User: The target is an FHA domain-containing protein from Nocardia.

Target sequence: MRPVLDRAVGALILENGTAYPLDRPYVIGRGPQADDAVRAATAAPIVIQRDRHVSRVHAYVSVDDGKVFVRDATATSGTFIAPPGTDQWTRITTSPTELRPGWSVRISDRVLTYRPDDHPTP

Starting antibody Fv, numbered sequentially along each chain: VH: EVQLVQSGAEVKKPGASVKVSCKASGYTFTDYAMHWVRQAPGQGLEWIGGIVPRYDYRFYRRKFQGRVTMTADTSTSTVYMELSSLRSEDTAVYYCARFLGVLSGFDYWGQGTLVTVSS VL: DVQVTQSPSSLSASVGDRVTITCRSSESSLDSDGKNQLSWYLHKPGKAPQLLIYEASTRASGVPDRFSGSGSGTDFTLTISSLQPEDFATYYCQQTLESPTTFGQGTKVEIK

Backbone model:
Amino acid sequence: MRPVLDRAVGALILENGTAYPLDRPYVIGRGPQADDAVRAATAAPIVIQRDRHVSRVHAYVSVDDGKVFVRDATATSGTFIAPPGTDQWTRITTSPTELRPGWSVRISDRVLTYRPDDHPTP
Amino acid sequence: EVQLVQSGAEVKKPGASVKVSCKASGYTFTDYAMHWVRQAPGQGLEWIGGIVPRYDYRFYRRKFQGRVTMTADTSTSTVYMELSSLRSEDTAVYYCARFLGVLSGFDYWGQGTLVTVSS
Amino acid sequence: DVQVTQSPSSLSASVGDRVTITCRSSESSLDSDGKNQLSWYLHKPGKAPQLLIYEASTRASGVPDRFSGSGSGTDFTLTISSLQPEDFATYYCQQTLESPTTFGQGTKVEIK
């Protein structure tokens, strides 16, 4: 795992428009500061506010060779992914699963969508 | 200095559509989300939705889902909001507003665009 | 949706008065970083709303220090320590923690 990439492949975007650039690894949870990688600044936190069904450390996001991966952190309520435009959620495991452009990750009732950067460099 | 300049007032009949523009200047357009808020006569402020121009990501309040479309043109630093199937209840001043940052509210607002829907 | 309720709906005051407006949110605005995601705006007819306070108590740039915000959780207060002629306006609070973001119904501050 690498702490920071030179160029973001896009962002994970919450339903309120908050964007997390995918130029670094992330830890998603209710209290992701509990994770060693966040404390060591080798990953950044994504905090899911005020949801008791979200584990303190719920899921990990990594970027490797331009691809985005997500894995469950043994979260009680599970971590799910879906293709664009569908409501067909698939539960993932603690092994890395590729999140393709336009796919979403669901953690409890919260959804983050992977959007590629829509502005190619001139 | 940050400025958001909106298109002029519109008068529409029920069932029509309206497209309001919001041209941004004084900051890096793709670094911020743009939201839309309206105020009907004698009423408070009502949030409609927003767009993140860098990622072409749109999010709408449920009551407007299916009637509202937001777009961004990064070459002109302009956001558009189109509201279709207009009703008299849609008569309001429509504002664009820049999102200050994660969870922090709206720090700059356009001057407002009055949309009047009448028979 | 999170309901945000302001009190009073209107008030009359004179220049120099201390004015207090309250805002109550049906859900806590306190985020996991210990910040209250609640903002206050000033709005005059024919003008754009103006951000006064964000994160419950942080004054926006250029806002005079007579405006202060306080409170935590569900109960918040905007205080104008000495009302000026330009402060006669409608004030709104807004919770920004939960989607959709929601505004209070407004408090109109009128000249006595």

All structures and effects on binding here are computed predictions, not measurements.

Light-chain S28 hydrogen-bonds through its backbone to target R50. Before I order S28D, does it hurt binding?

Expert: Yes, predicted binding suffers, so the start remains the working design. An aspartate near an arginine might seem attractive, but the variant has no reliable pose to explain the loss.

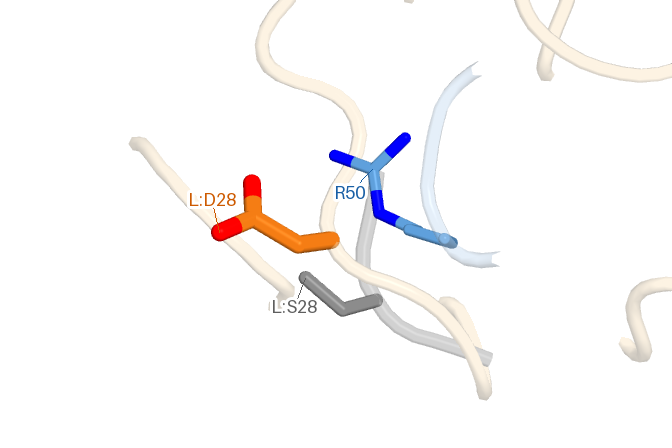
Light-chain S28D beside target R50, with the old side chain gray, the new one orange and the target blue. These views use one predicted model apiece and draw its polar contacts as dashes; only those that persist from model to model count as bonds in the text.

User: Heavy-chain P53, in CDR-H2, has no lasting target contact. Does P53I outperform the working design?

Expert: Yes, it is predicted to, and it carries forward. The I53 backbone hydrogen-bonds to target H119, heavy-chain R54 adds contacts with target D117 and H119, and light-chain L30 bonds to target Q49 as light-chain L97 loses its packing there. Removing proline may free the backbone to fit better.

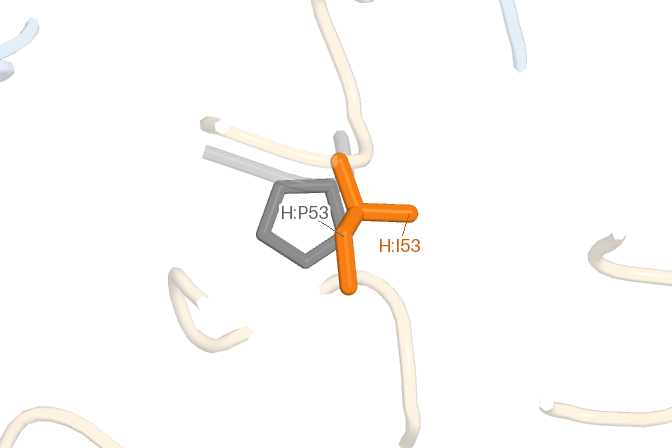
Heavy-chain P53I, with no target residue near enough to draw.

User: Heavy-chain F59 rests against target N16 and G17, and heavy-chain V102 against target T18. Give me a call on F59P/V102T: keep, cut, or indifferent?

Expert: Cut; predicted binding worsens sharply, and no dependable pose emerges. Proline removes an aromatic surface and may distort CDR-H2, but the two mutations' effects cannot be separated.

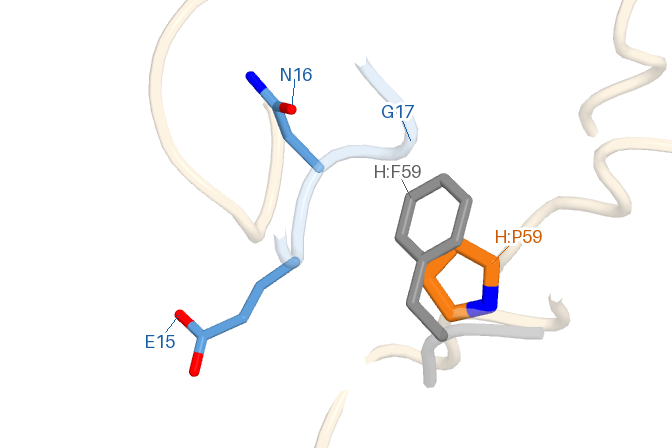
Heavy-chain F59P with target E15, N16 and G17.

User: Heavy-chain R58 has no stable target contact, while V102 still meets target T18. Up, down, or flat for heavy-chain R58T/V102Q?

Expert: Up, in the prediction, so both join the working design. Neither new residue holds a steady target contact, and heavy-chain I53 loses its bond to target H119, so the contacts don't explain the gain.

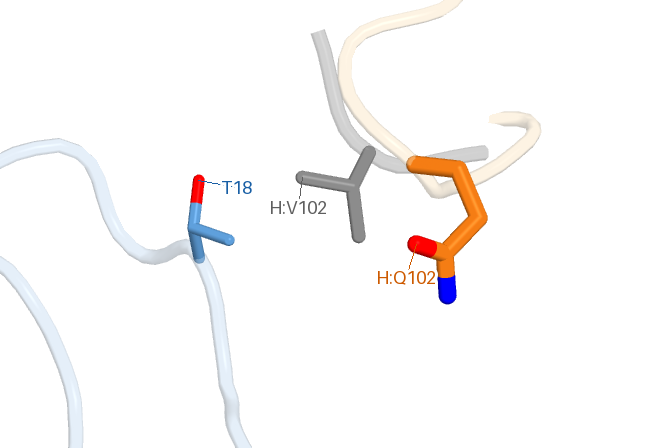
Heavy-chain V102Q beside target T18.

User: Heavy-chain Y55, in CDR-H2, lies against target G10, A11, I13, A19, R115 and D117, and its backbone bonds to that arginine. With Y55F, is binding tightened or loosened?

Expert: Greatly loosened, by the look of the prediction, with no convincing pose. Y55 stays. Phenylalanine lacks only the hydroxyl, which suggests that group matters, though the contacts reveal no specific partner for it.

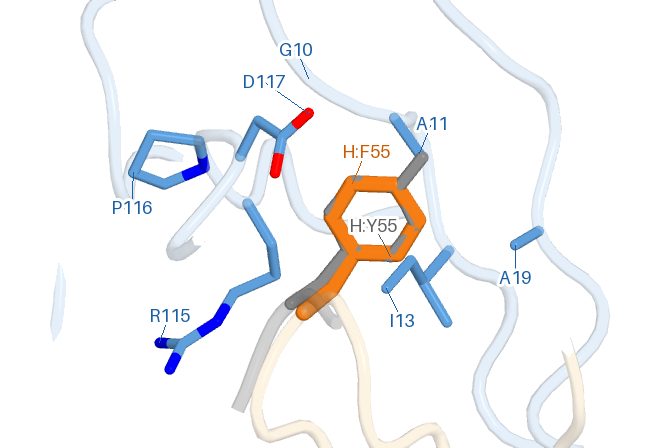
Heavy-chain Y55F among target G10, A11, I13, A19, R115 and D117.

User: Light-chain S99, in CDR-L3, sits against target N16. Before S99Y goes on the order sheet, does it hurt?

Expert: Yes, modelled binding suffers, so leave it off. Tyrosine still meets target N16. Light-chain E27 gains a salt bridge to target R50, while target Q49 gains packing from light-chain L97 and loses its bond to light-chain L30. The bulkier ring may shift these loops unfavorably.

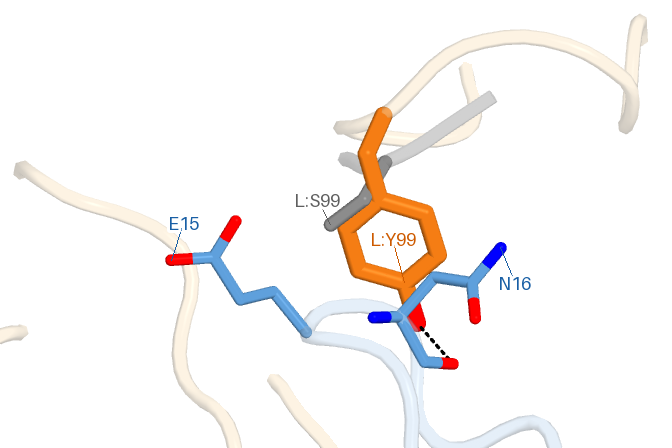
Light-chain S99Y with target E15 and N16.

User: Heavy-chain Y55 covers the target strands around I13 and R115. Does Y55I outperform the working design?

Expert: No, it is predicted to underperform badly and is dropped. The complex cannot be placed reliably. A branched aliphatic side chain probably cannot replace tyrosine's flat ring and polar tip.

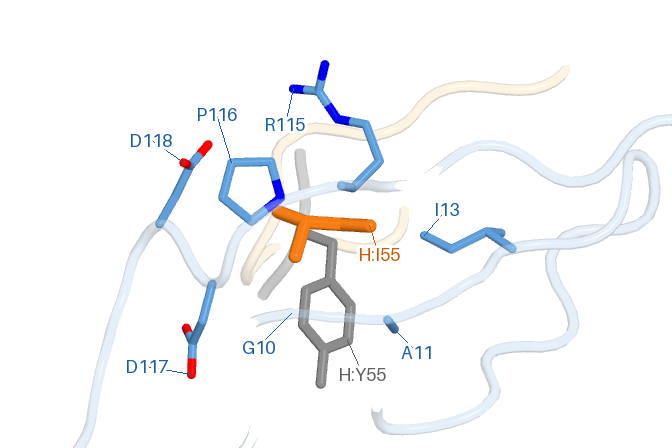
Heavy-chain Y55I laid onto the earlier design's pose, near target G10, A11, I13, R115 and D117.

User: Heavy-chain L103 grazes target N16 and T18, and light-chain L97 grazes target N16, Q49 and R50. Keep, cut, or indifferent on L103F/L97A?

Expert: Cut; computed binding worsens. Neither replacement engages the target steadily. Heavy-chain R54 and T74 lose contacts with target H119, although light-chain E27 gains a salt bridge to target R50. The leucines may help seat the antibody, but either mutation could be responsible.

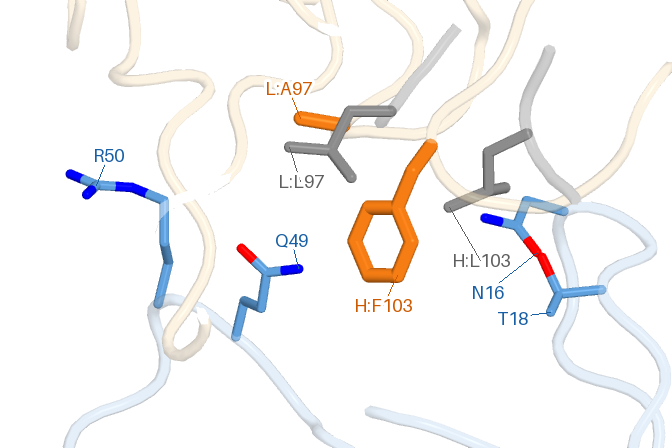
Light-chain L97A and heavy-chain L103F with target N16, T18, Q49 and R50.

User: Heavy-chain Y55 occupies the patch around target I13, and light-chain S32 touches target V47. Up, down, or flat for Y55H/S32W?

Expert: Far down, as predicted binding goes, so neither is kept. Histidine retains much of the patch and bonds to the backbone of target P116, but loses target A19 and D117, and neighboring contacts rearrange. Tryptophan meets target P45 and V47. The smaller ring at heavy-chain 55 may cover too little, though the tryptophan could also cost something.

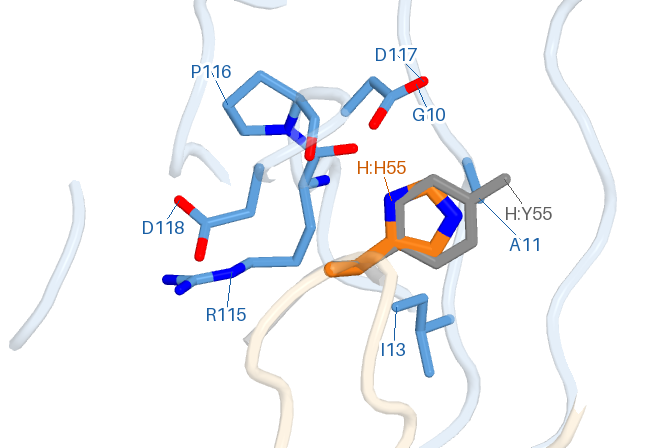
Heavy-chain Y55H with target G10, A11, I13, R115, P116 and D117.

User: Light-chain T101, in CDR-L3, makes no consistent target contact. Does T101F tighten or loosen binding?

Expert: It tightens predicted binding substantially and enters the working design. Phenylalanine lies against target N16, which gains a hydrogen bond from the light-chain L97 backbone and loses its contact with light-chain S99. The ring probably fills space that threonine cannot reach, offering a flat face to the asparagine.

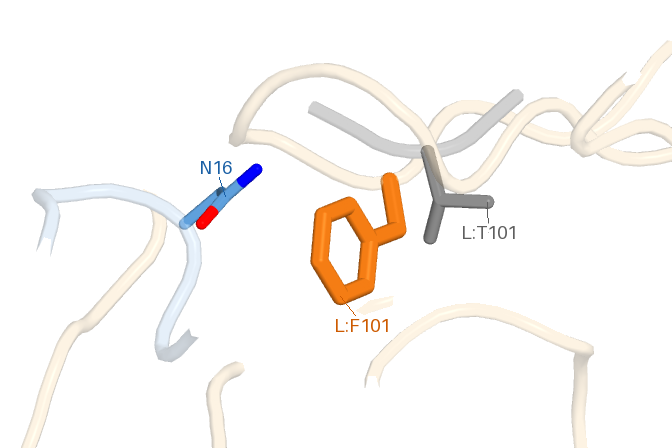
Light-chain T101F beside target N16.

User: Heavy-chain L103, in CDR-H3, only brushes target N16 and T18. Before I order L103R, does it hurt?

Expert: No, it's predicted to be essentially neutral, and the working design keeps leucine. Arginine skims the same residues, so this position probably leaves room for a flexible, charged side chain.

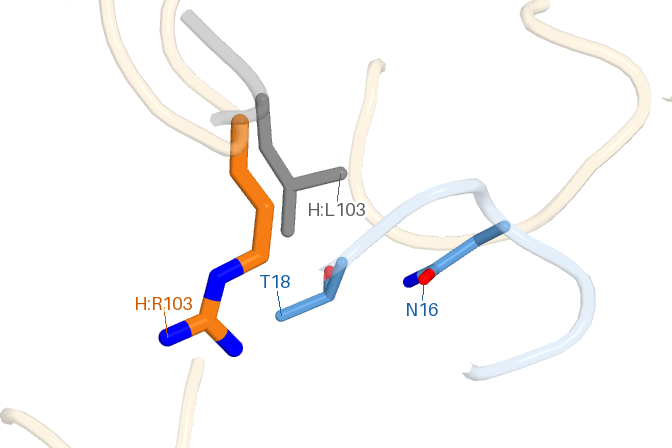
Heavy-chain L103R with target N16 and T18.

User: Heavy-chain Y55 touches both target R115 and D117, along with their nonpolar neighbors. Does Y55D outperform the working design?

Expert: No, its expected binding is far weaker, so it is set aside. No trustworthy pose results. Aspartate likely sacrifices the ring's packing, and target D117 may repel it despite the nearby arginine.

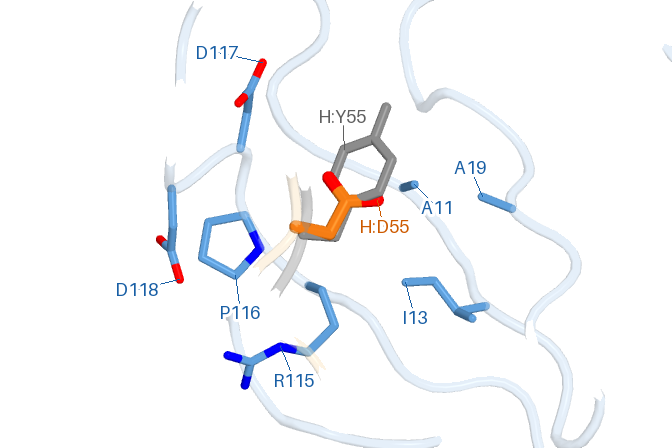
Heavy-chain Y55D laid onto the earlier design's pose, near target I13, R115, D117 and D118.

User: That tyrosine's nonpolar partners include target A11, I13 and A19. Your call on heavy-chain Y55V: keep, cut, or indifferent?

Expert: Cut; predicted binding falls steeply, again without a settled pose. As with isoleucine and phenylalanine, hydrophobicity alone appears insufficient.

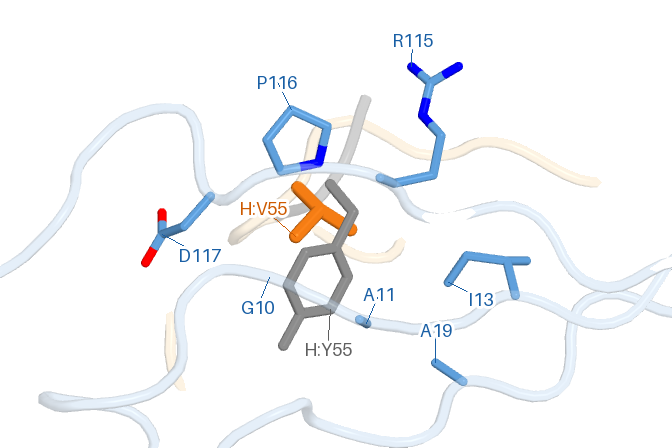
Heavy-chain Y55V among target A11, I13, A19, R115 and D117.

User: Heavy-chain F99, in CDR-H3, has no persistent target contact. Up, down, or flat for F99Q?

Expert: Up, as modelled, and it carries forward. Glutamine makes no steady contact either, but heavy-chain L103 now settles against target N16. The benefit may be indirect, through the loop's shape.

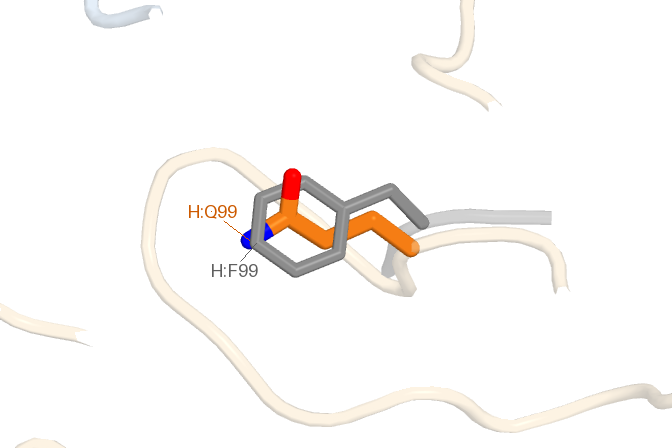
Heavy-chain F99Q, with no target residue within drawing range.

User: Heavy-chain Y57 leans on target I13 and R115, and the light-chain L30 backbone bonds to target Q49 and R50. With Y57M/L30W, is binding tightened or loosened?

Expert: Much loosened, going by the prediction, so both are dropped. Methionine keeps those partners and adds target T113, while tryptophan preserves the backbone bonds. The contacts neither explain the loss nor single out a mutation.

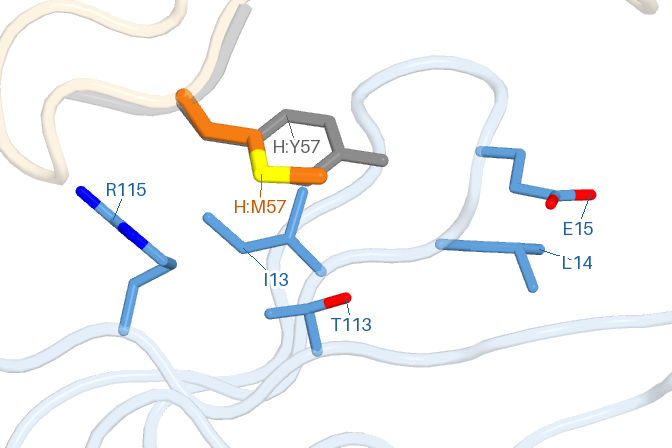
Heavy-chain Y57M with target I13, T113 and R115.

User: Heavy-chain R54 rests on target D117 and shares a backbone hydrogen bond with target D118, while light-chain F101 covers target N16. Before I order R54S/F101N, does it hurt?

Expert: Yes, predicted binding suffers heavily, and the working design stands. Serine only skims target D117 through H119, and heavy-chain T74 loses its bond to target H119. The new asparagine has no steady contact, though light-chain S99 returns to target N16. Losing packing at both sites probably matters, in unknown proportions.

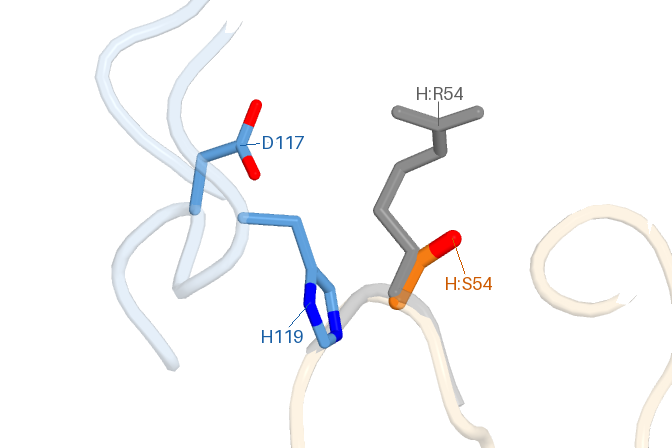
Heavy-chain R54S with target D117 and H119.

User: Which design comes out best overall?

Expert: The one with heavy-chain P53I/R58T/F99Q/V102Q and light-chain T101F. It has a confidently modelled interface and is predicted to bind far better than the start.

Its sequence: VH: EVQLVQSGAEVKKPGASVKVSCKASGYTFTDYAMHWVRQAPGQGLEWIGGIVIRYDYTFYRRKFQGRVTMTADTSTSTVYMELSSLRSEDTAVYYCARQLGQLSGFDYWGQGTLVTVSS VL: DVQVTQSPSSLSASVGDRVTITCRSSESSLDSDGKNQLSWYLHKPGKAPQLLIYEASTRASGVPDRFSGSGSGTDFTLTISSLQPEDFATYYCQQTLESPFTFGQGTKVEIK

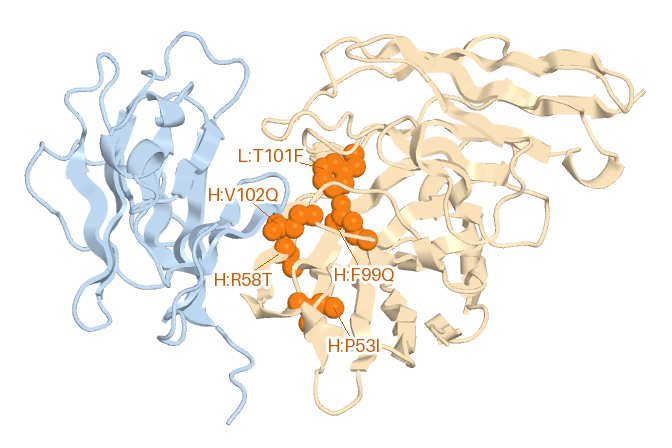
The whole final complex, target pale blue and binder pale orange, with side chains that differ from the start as orange spheres.

User: What does this target want from a binder?

Expert: The predictions favor tyrosine at heavy-chain 55, spread across the target strands around I13 and R115; even phenylalanine falls far short. They also favor isoleucine over proline at heavy-chain 53, and an aromatic ring at light-chain 101 against target N16. Heavy-chain R54, Y57 and F59 supply packing that looks worth preserving, though that evidence comes from paired mutations.

In the final model, light-chain S28, L30 and S32 hydrogen-bond to the target's Q49–R50 loop, light-chain E98 forms a salt bridge with target R110, and heavy-chain Q102 meets target T18 and A19. Glutamine is favored at heavy-chain 99 despite lacking direct contact, as is the heavy-chain T58/Q102 pair, while heavy-chain 103 accepts leucine or arginine.

The predictions argue against replacing heavy-chain Y55, placing aspartate at light-chain 28, or enlarging light-chain 99 to tyrosine.